Scientist: The target is an archaeal PHP domain-containing protein, with this sequence: MRARGLGAEIIVVHGETIVEPVIPGTNHVAVSCPEVDILAHPGLITVDDAELARENGVTLELSARKGHCLGNGHVAGVAREVGVPVVIDTDTHAPGDLLDYDMARRVGLGAGLDESEVEEALVKNPRKLLKGNGII

The starting binder is a nanobody, numbered sequentially along its chain: QVQLQESGGGLVQAGGSLRLSCAASAAIFRFFSMGWYRQAPGKERAAAAAAYRDGSTYAADSVKGRFTISRDNAKNTVYLQMNSLKPEDTAVYYCAAAKYPEFGFGYWGQGTQVTVSS

Predicted structure:
């Protein structure tokens, strides 16, 4: 209960990567789960699972981590097609770090996002996730 | 699959009252914010009221003081109590649900007609 109102904890599930063995179906279970907020590095996520993510409010995460980032282009493309929001993982704990921002911006551009989409992924979407009560 | 089921619309005279109901699946009711949008003839769909997951509520300026939204946890149902109805409240009313309304609503009801006669 408390986790969703004010200062709620963001629930992140690690998705199916393309570089490590991961249990098949992990993406599907995560996007079917209403309490999940972010599905990280979901590799070759299907359009059907991305549609479930959109419906259930699961945001997809592009990764800056070596290996995991190899799927970013696919994730960005599917997310754009379906209309599900994305965020970019900086793998840091300090918001506003200029080095982390510049690296994360380049990760987004390398995944095929334009500058506006990068701003959504790095700034606007994380703010919407933390806010919880949006414009209706 | 119907995830949200509206009821309670109808014809009412100005000054009257109606209560709309929106029954949801347990998962939607538990984890999502729920609200009501309305679309008057020739207008764009607009938000009327919402009950957020944290227990707070929203009402558009045009309906504040007249419309009250509430949740019934036993029935997984959201109600919109509409009092002091005016002809300009005539619209199709849609129940909607979203985890993050700013990202858009993932679930919509079929709509229920409310008609307020002079």
């Amino acid at each position: 209960m408390r986790a969703r109102g004010l200062g709620a904890e963001i629930i992140v599930v690690h998705g199916e990567t393309i570089v490590e063995p991961v249990i098949p179906g992990t993406n599907h279970v995560a996007v079917s789960c209403p309490e999940v907020d972010i599905l990280a590095h979901p590799g070759l996520i299907t359009v059907d699972d991305a549609e479930l993510a959109r419906e259930n409010g699961v945001t997809l995460e592009l990764s800056a981590r070596k290996g995991h980032c190899l799927g970013n282009g696919h994730v960005a493309g599917v997310a754009r097609e379906v209309g599900v929001p994305v965020v970019i993982d900086t793998d840091t704990h300090a918001p506003g770090d200029l080095l982390d921002y510049d690296m994360a911006r380049r990760v987004g551009l390398g995944a095929g996002l334009d500058e506006s989409e990068v701003e959504e992924a790095l700034v606007k979407n994380p703010r919407k996730l933390l806010k919880g009560n949006g414009i209706i | 699959q119907v995830q949200l089921q509206e009821s309670g619309g109808g014809l009412v005279q100005a000054g009257g009252s109606l209560r709309l109901s929106c029954a949801a699946s347990a998962a939607i009711f538990r984890f999502f914010s729920m609200g009501w949008y309305r679309q008057a003839p020739g207008k764009e769909r607009a938000a009327a009221a919402a009950a957020y997951r944290d227990g707070s509520t929203y009402a558009a300026d045009s309906v504040k003081g007249r419309f009250t939204i509430s949740r019934d946890n036993a029935k997984n149902t959201v109600y919109l109590q509409m009092n002091s109805l005016k002809p300009e409240d005539t619209a199709v009313y849609y129940c909607a649900a979203a985890k993050y309304p700013e990202f858009g609503f993932g679930y919509w009801g079929q709509g229920t007609q409310v008609t307020v006669s002079s």

How does it sit?

Colleague: Every structure and outcome here is a computed prediction, with no binding measured. The binder covers the target's loop around P34, the stretch around N56 and the C-terminal end. From CDR1, F31 and F32 rest on target P34. CDR3 reaches across the site, from target N56 and D37 to the helix carrying K128 and L129. CDR2 and part of the framework meet the target's tail, N133 to I136.

Scientist: Take that as the template. What about Y to Q at position 58 in CDR2, with Y to S at position 100 in CDR3?

Colleague: The pair is expected to hurt. Binder Y58 has no stable contact, whereas Y100 hydrogen-bonds to target D37 and lies against L129 and G132. The variant cannot be placed reliably. Serine's short reach is a plausible cause, but the mutations are not separated.

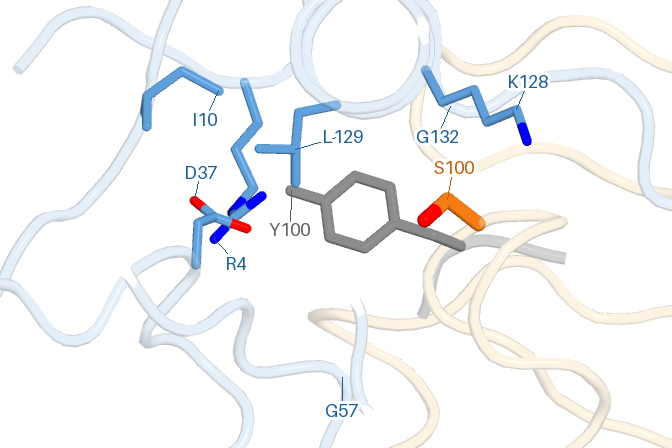
Y to S at position 100 near target D37, L129 and G132, with the old side chain gray, the new one orange and target residues blue. The close-ups each come from a single predicted structure, whose polar contacts are dashed; the description keeps to bonds found in a majority of the models.

Scientist: And D to E at position 54, in CDR2?

Colleague: The predicted effect is positive, and this variant becomes the template. Both side chains hydrogen-bond to target N133. Glutamate keeps the charge and is one carbon longer, which may make that bond easier to form, though the contacts show no difference.

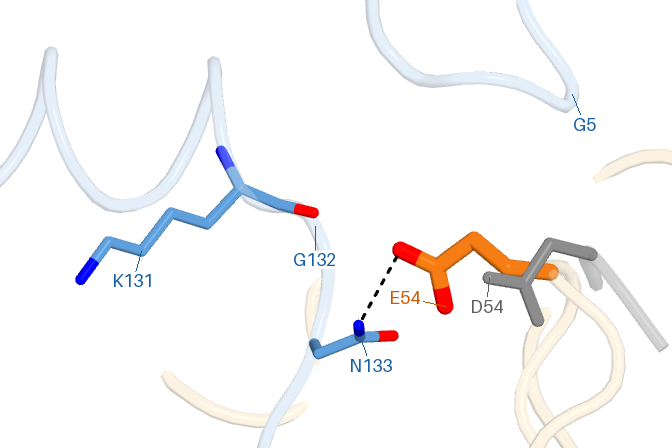
D to E at position 54, with target K131, G132 and N133.

Scientist: What do F to Y at position 32 and E to Y at position 102 do together?

Colleague: They are predicted to weaken binding greatly. In the template, F32 touches target P34 and N56, and E102 lies along target K128 and G134. The variant has no dependable pose. An added hydroxyl may fit poorly at 32, or losing an acid beside a lysine may be costly at 102.

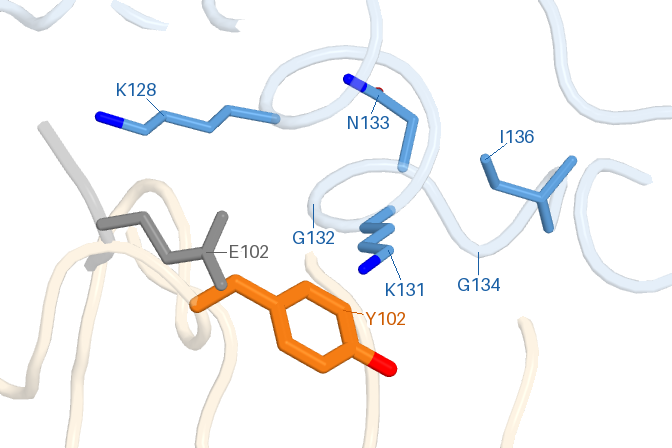
E to Y at position 102, with target K128, K131 and G134.

Scientist: How about A to G at position 27 in CDR1, plus S to N at position 56 in CDR2?

Colleague: The predicted effect is about neutral, so the template stays. Binder position 56 has no lasting contact either way. Glycine gives up alanine's contact with target P34, and the pose shifts so that binder I28 meets that proline. Binder K99 gains a salt bridge to target D37 and rests against target N56, but loses its hydrogen bond to that residue's backbone. These changes may cancel out.

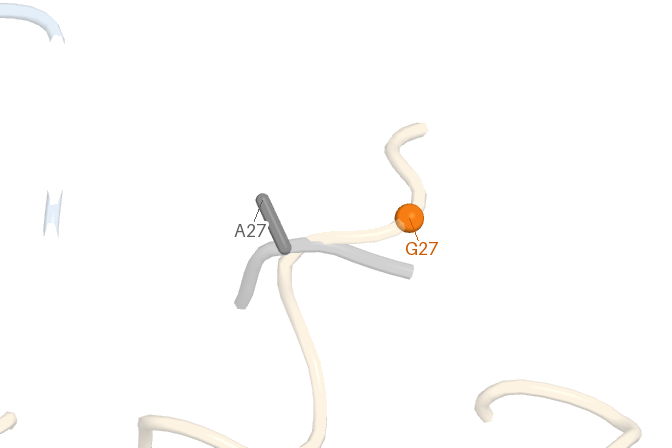
A to G at position 27, with the old binder laid onto the new pose and no target residue close enough to draw.

Scientist: Within CDR2, what about Y to T at position 52 and E to H at position 54?

Colleague: Predicted binding is essentially unchanged, and the template is kept. Threonine loses the ring's packing on target G134 and I135. Histidine bonds to the backbone of target G132 in place of N133, while binder Y100 picks up a bond to N133. The tail seems to accept more than one arrangement.

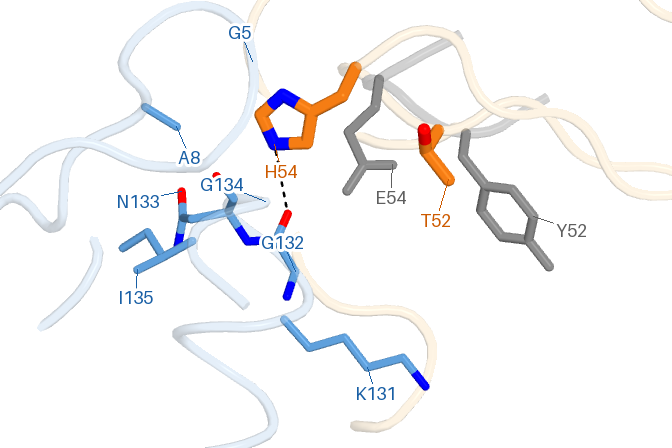
Y to T at position 52 and E to H at position 54, with target G132 through I135.

Scientist: What does Y to K at position 100 do?

Colleague: It is predicted to diminish binding sharply. Lysine might seem a good partner for the acidic target D37, yet no trustworthy pose emerges. Tyrosine offers both a hydroxyl for D37 and a flat surface for target L129 and G132, and a flexible, charged chain probably cannot do both jobs.

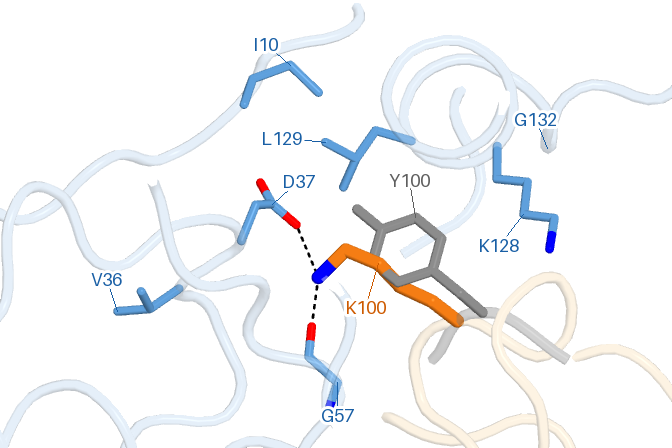
Y to K at position 100, with target D37, L129 and G132.

Scientist: And next door, K to Y at position 99?

Colleague: The modelled interface deteriorates badly. Binder K99 hydrogen-bonds to the backbone of target P34, V36 and N56, and fits against P34 and G57. An ammonium group on a slim chain can serve several carbonyl oxygens at once. A bulky phenol cannot, which may be why the variant's position is uncertain.

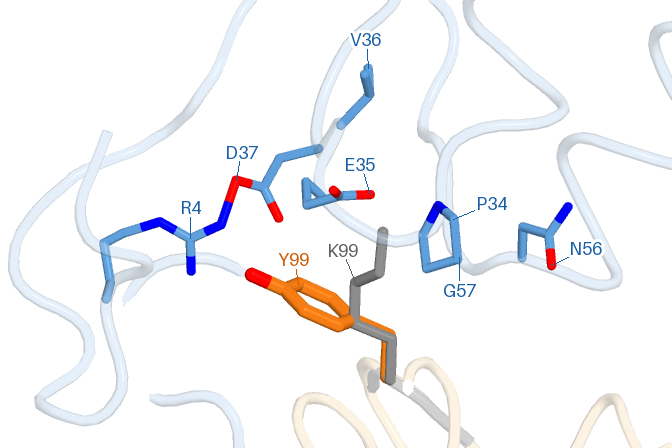
K to Y at position 99, laid onto the earlier design's pose, with target P34, V36, N56 and G57.

Scientist: Suppose we combine R to Y at position 53 in CDR2 with Y to L at position 100.

Colleague: That is expected to hurt a great deal, and the binder has no clear placement. Binder R53 only grazes target G132. Leucine at 100 could offer a nonpolar surface to target L129, but cannot hydrogen-bond to D37. That fits the other replacements of Y100, although the mutation at 53 may contribute.

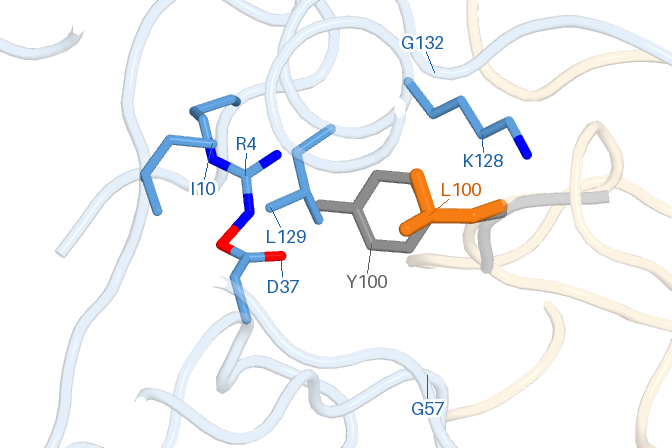
Y to L at position 100, laid onto the earlier design's pose, with target D37, L129 and G132.

Scientist: Further along CDR3, what about F to L at position 103?

Colleague: The predicted effect is negative. The phenyl ring nestles among target P85, N125, K128 and L129, while the leucine variant lacks a convincing pose. Leucine is also hydrophobic, but probably too small and differently shaped to fill that space.

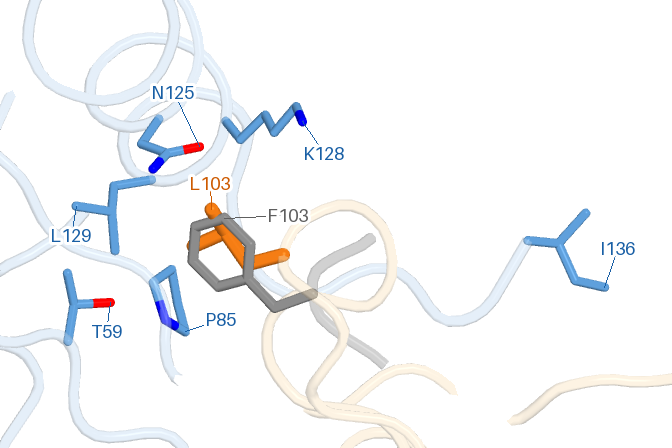
F to L at position 103, with target P85, N125, K128 and L129.

Scientist: And Y to I at position 107, at the end of that loop?

Colleague: It is predicted to weaken binding severely. Binder Y107 lies against target E55 and N56 and hydrogen-bonds to N56. Isoleucine has neither the broad ring nor a polar group for this polar patch, which may explain why the pose is left unresolved.

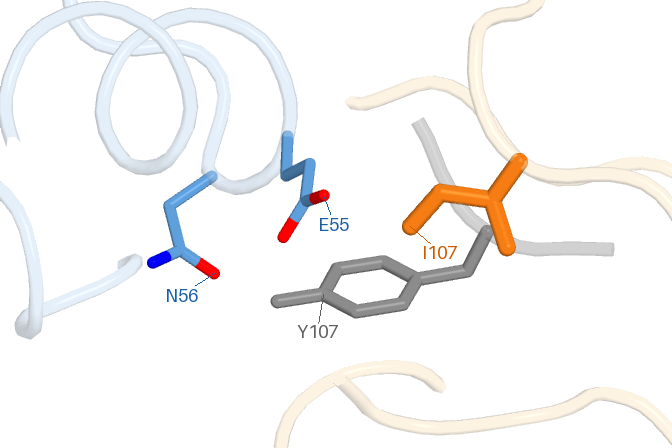
Y to I at position 107, with target E55 and N56.

Scientist: What happens with Y to D at position 58?

Colleague: This is predicted to boost binding, and it joins E54 in the template. Tyrosine has no consistent contact, while aspartate rests against target I136. An acid is an unusual partner for isoleucine, so its smaller size may be what lets the tail settle there.

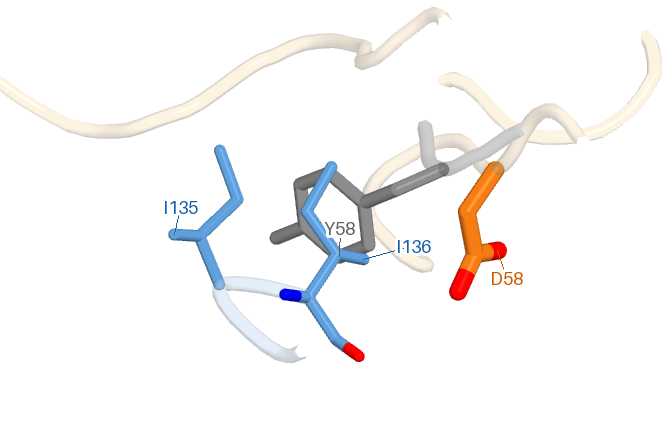
Y to D at position 58, with target I135 and I136.

Scientist: How does F to Y at position 103 fare?

Colleague: The predicted effect is strongly negative. Tyrosine still touches target P85, N125 and K128, and even adds a hydrogen bond to N125, but contact with L129 disappears. The hydroxyl may pull the ring away from that leucine, so a new bond need not repay lost packing.

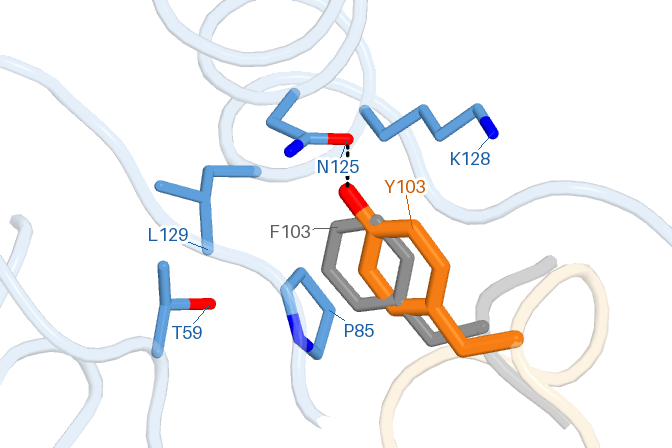
F to Y at position 103, with target P85, N125, K128 and L129.

Scientist: And A to V at position 59 in CDR2, together with F to Y at position 103?

Colleague: The modelled interface deteriorates, though less than with Y103 alone. The tyrosine again bonds to target N125 and loses L129. Alanine and valine at 59 both just brush target I136, so the contacts do not explain the milder loss.

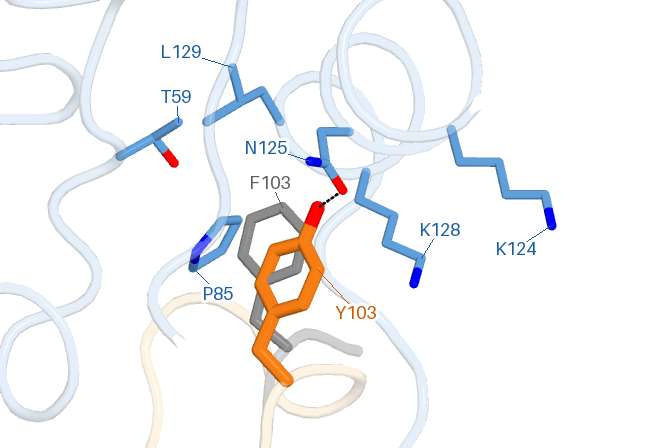
F to Y at position 103, with target P85, K124, N125, K128 and L129.

Scientist: In CDR3, what about F to N at position 105 and Y to D at position 107?

Colleague: Together they are predicted to diminish binding markedly, with no credible pose. The template's F105 leans on target I135, and Y107 rests on target E55 and bonds to N56. Both rings go, and aspartate may be repelled by E55, but neither mutation is isolated.

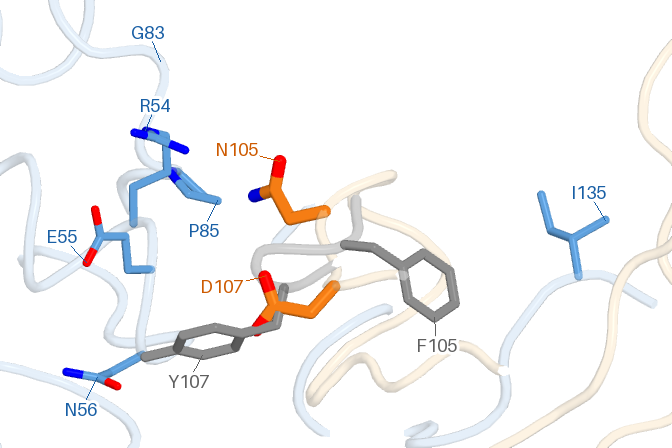
F to N at position 105 and Y to D at position 107, with target E55, N56 and I135.

Scientist: What about P to E at position 101?

Colleague: It is expected to hurt substantially. Binder P101 sits against target I135, and the variant's placement is unreliable. Proline may hold CDR3 in a shape that presents Y100 and F103, whereas glutamate loosens the backbone and brings a charge to a nonpolar contact.

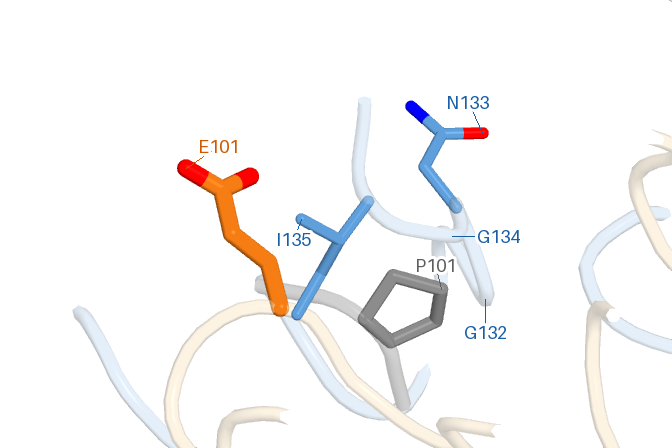
P to E at position 101, with target G132 through I135.

Scientist: And D to L at position 58, with F to L at position 105?

Colleague: These are predicted to weaken binding. L58 only skims target I136, where aspartate packed, so a more hydrophobic residue is no guarantee of closer contact. L105 loses target I135 and scarcely reaches target R54. Either mutation could be responsible.

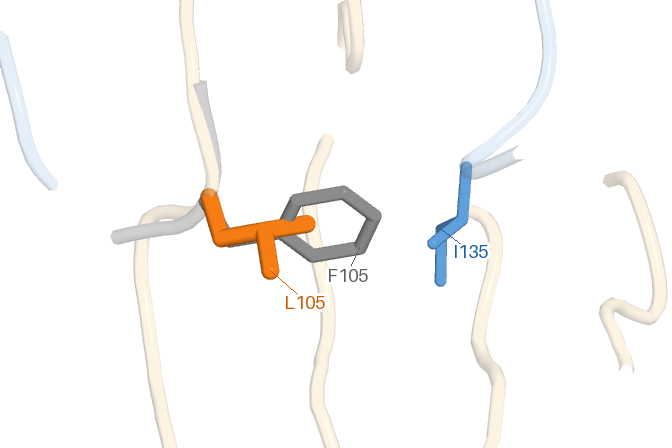
F to L at position 105, with target I135.

Scientist: In CDR1, what does F to I at position 32 do?

Colleague: The modelled interface deteriorates heavily, and no pose is well supported. Binder F32 spans target P34 and N56. Aromatic faces pack well against proline, and the shorter, branched isoleucine probably cannot cover the same surface.

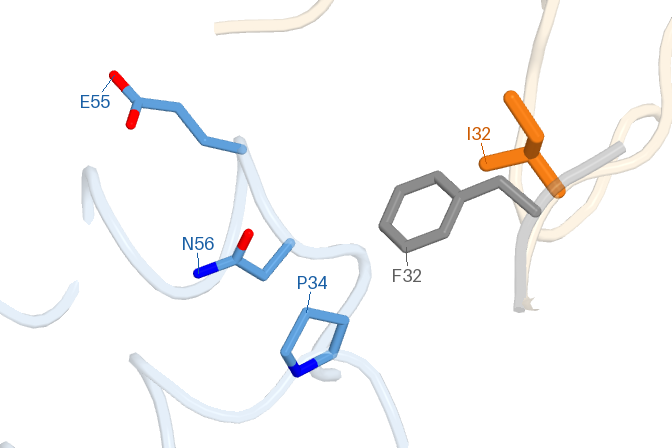
F to I at position 32, with target P34, E55 and N56.

Scientist: What about A to G at position 27, with F to V at position 105?

Colleague: The pair is predicted to strengthen binding, and both mutations enter the template. Glycine keeps only a faint contact with target P34, and valine leaves target I135 and just grazes target R54. Meanwhile, binder Y107 gains packing against target N56. Smaller side chains may let the loops settle, but L105 also loses I135 in a variant expected to hurt, and neither mutation here can be credited alone.

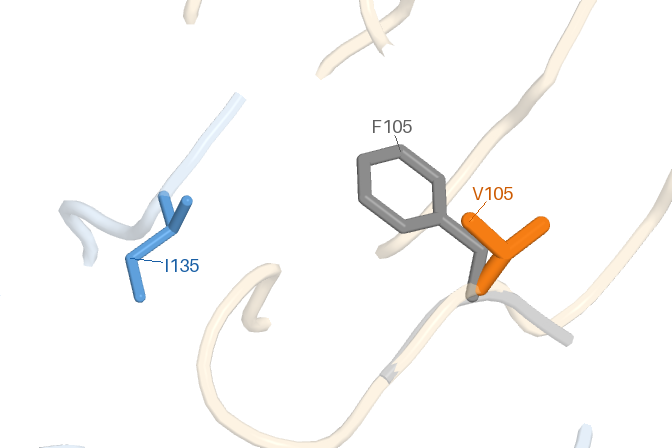
F to V at position 105, with target I135.

Scientist: Which design is best overall?

Colleague: That latest variant, carrying G27, E54, D58 and V105: QVQLQESGGGLVQAGGSLRLSCAASAGIFRFFSMGWYRQAPGKERAAAAAAYREGSTDAADSVKGRFTISRDNAKNTVYLQMNSLKPEDTAVYYCAAAKYPEFGVGYWGQGTQVTVSS

It is predicted to bind far better than the starting design, although confidence in its modelled interface is only moderate.

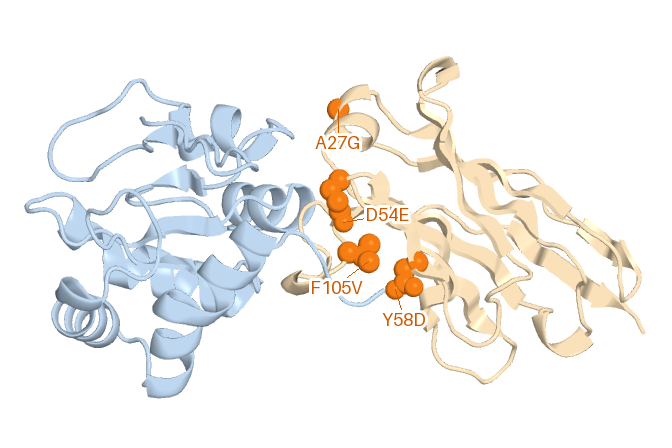
The whole final complex, with the target pale blue, the binder pale orange and side chains that differ from the start as orange spheres.

Scientist: So what does this target want from a binder?

Colleague: The predictions favor keeping the CDR3 core. That means lysine at 99 for the target backbone at P34, V36 and N56, tyrosine at 100 for target D37 and L129, and proline at 101 beside the tail. They also favor phenylalanine at 103 between target P85 and L129, tyrosine at 107 for target E55 and N56, and phenylalanine at 32 against target P34.

There is more freedom at the edges. Glutamate at 54 and aspartate at 58 are each favored, though neither keeps a clear contact in the final model, and small residues at 27 and 105 are favored as a pair. The predictions argue against replacing the core rings with aliphatic or charged side chains, putting a ring at 99, or trading the packing at 103 for a hydrogen bond.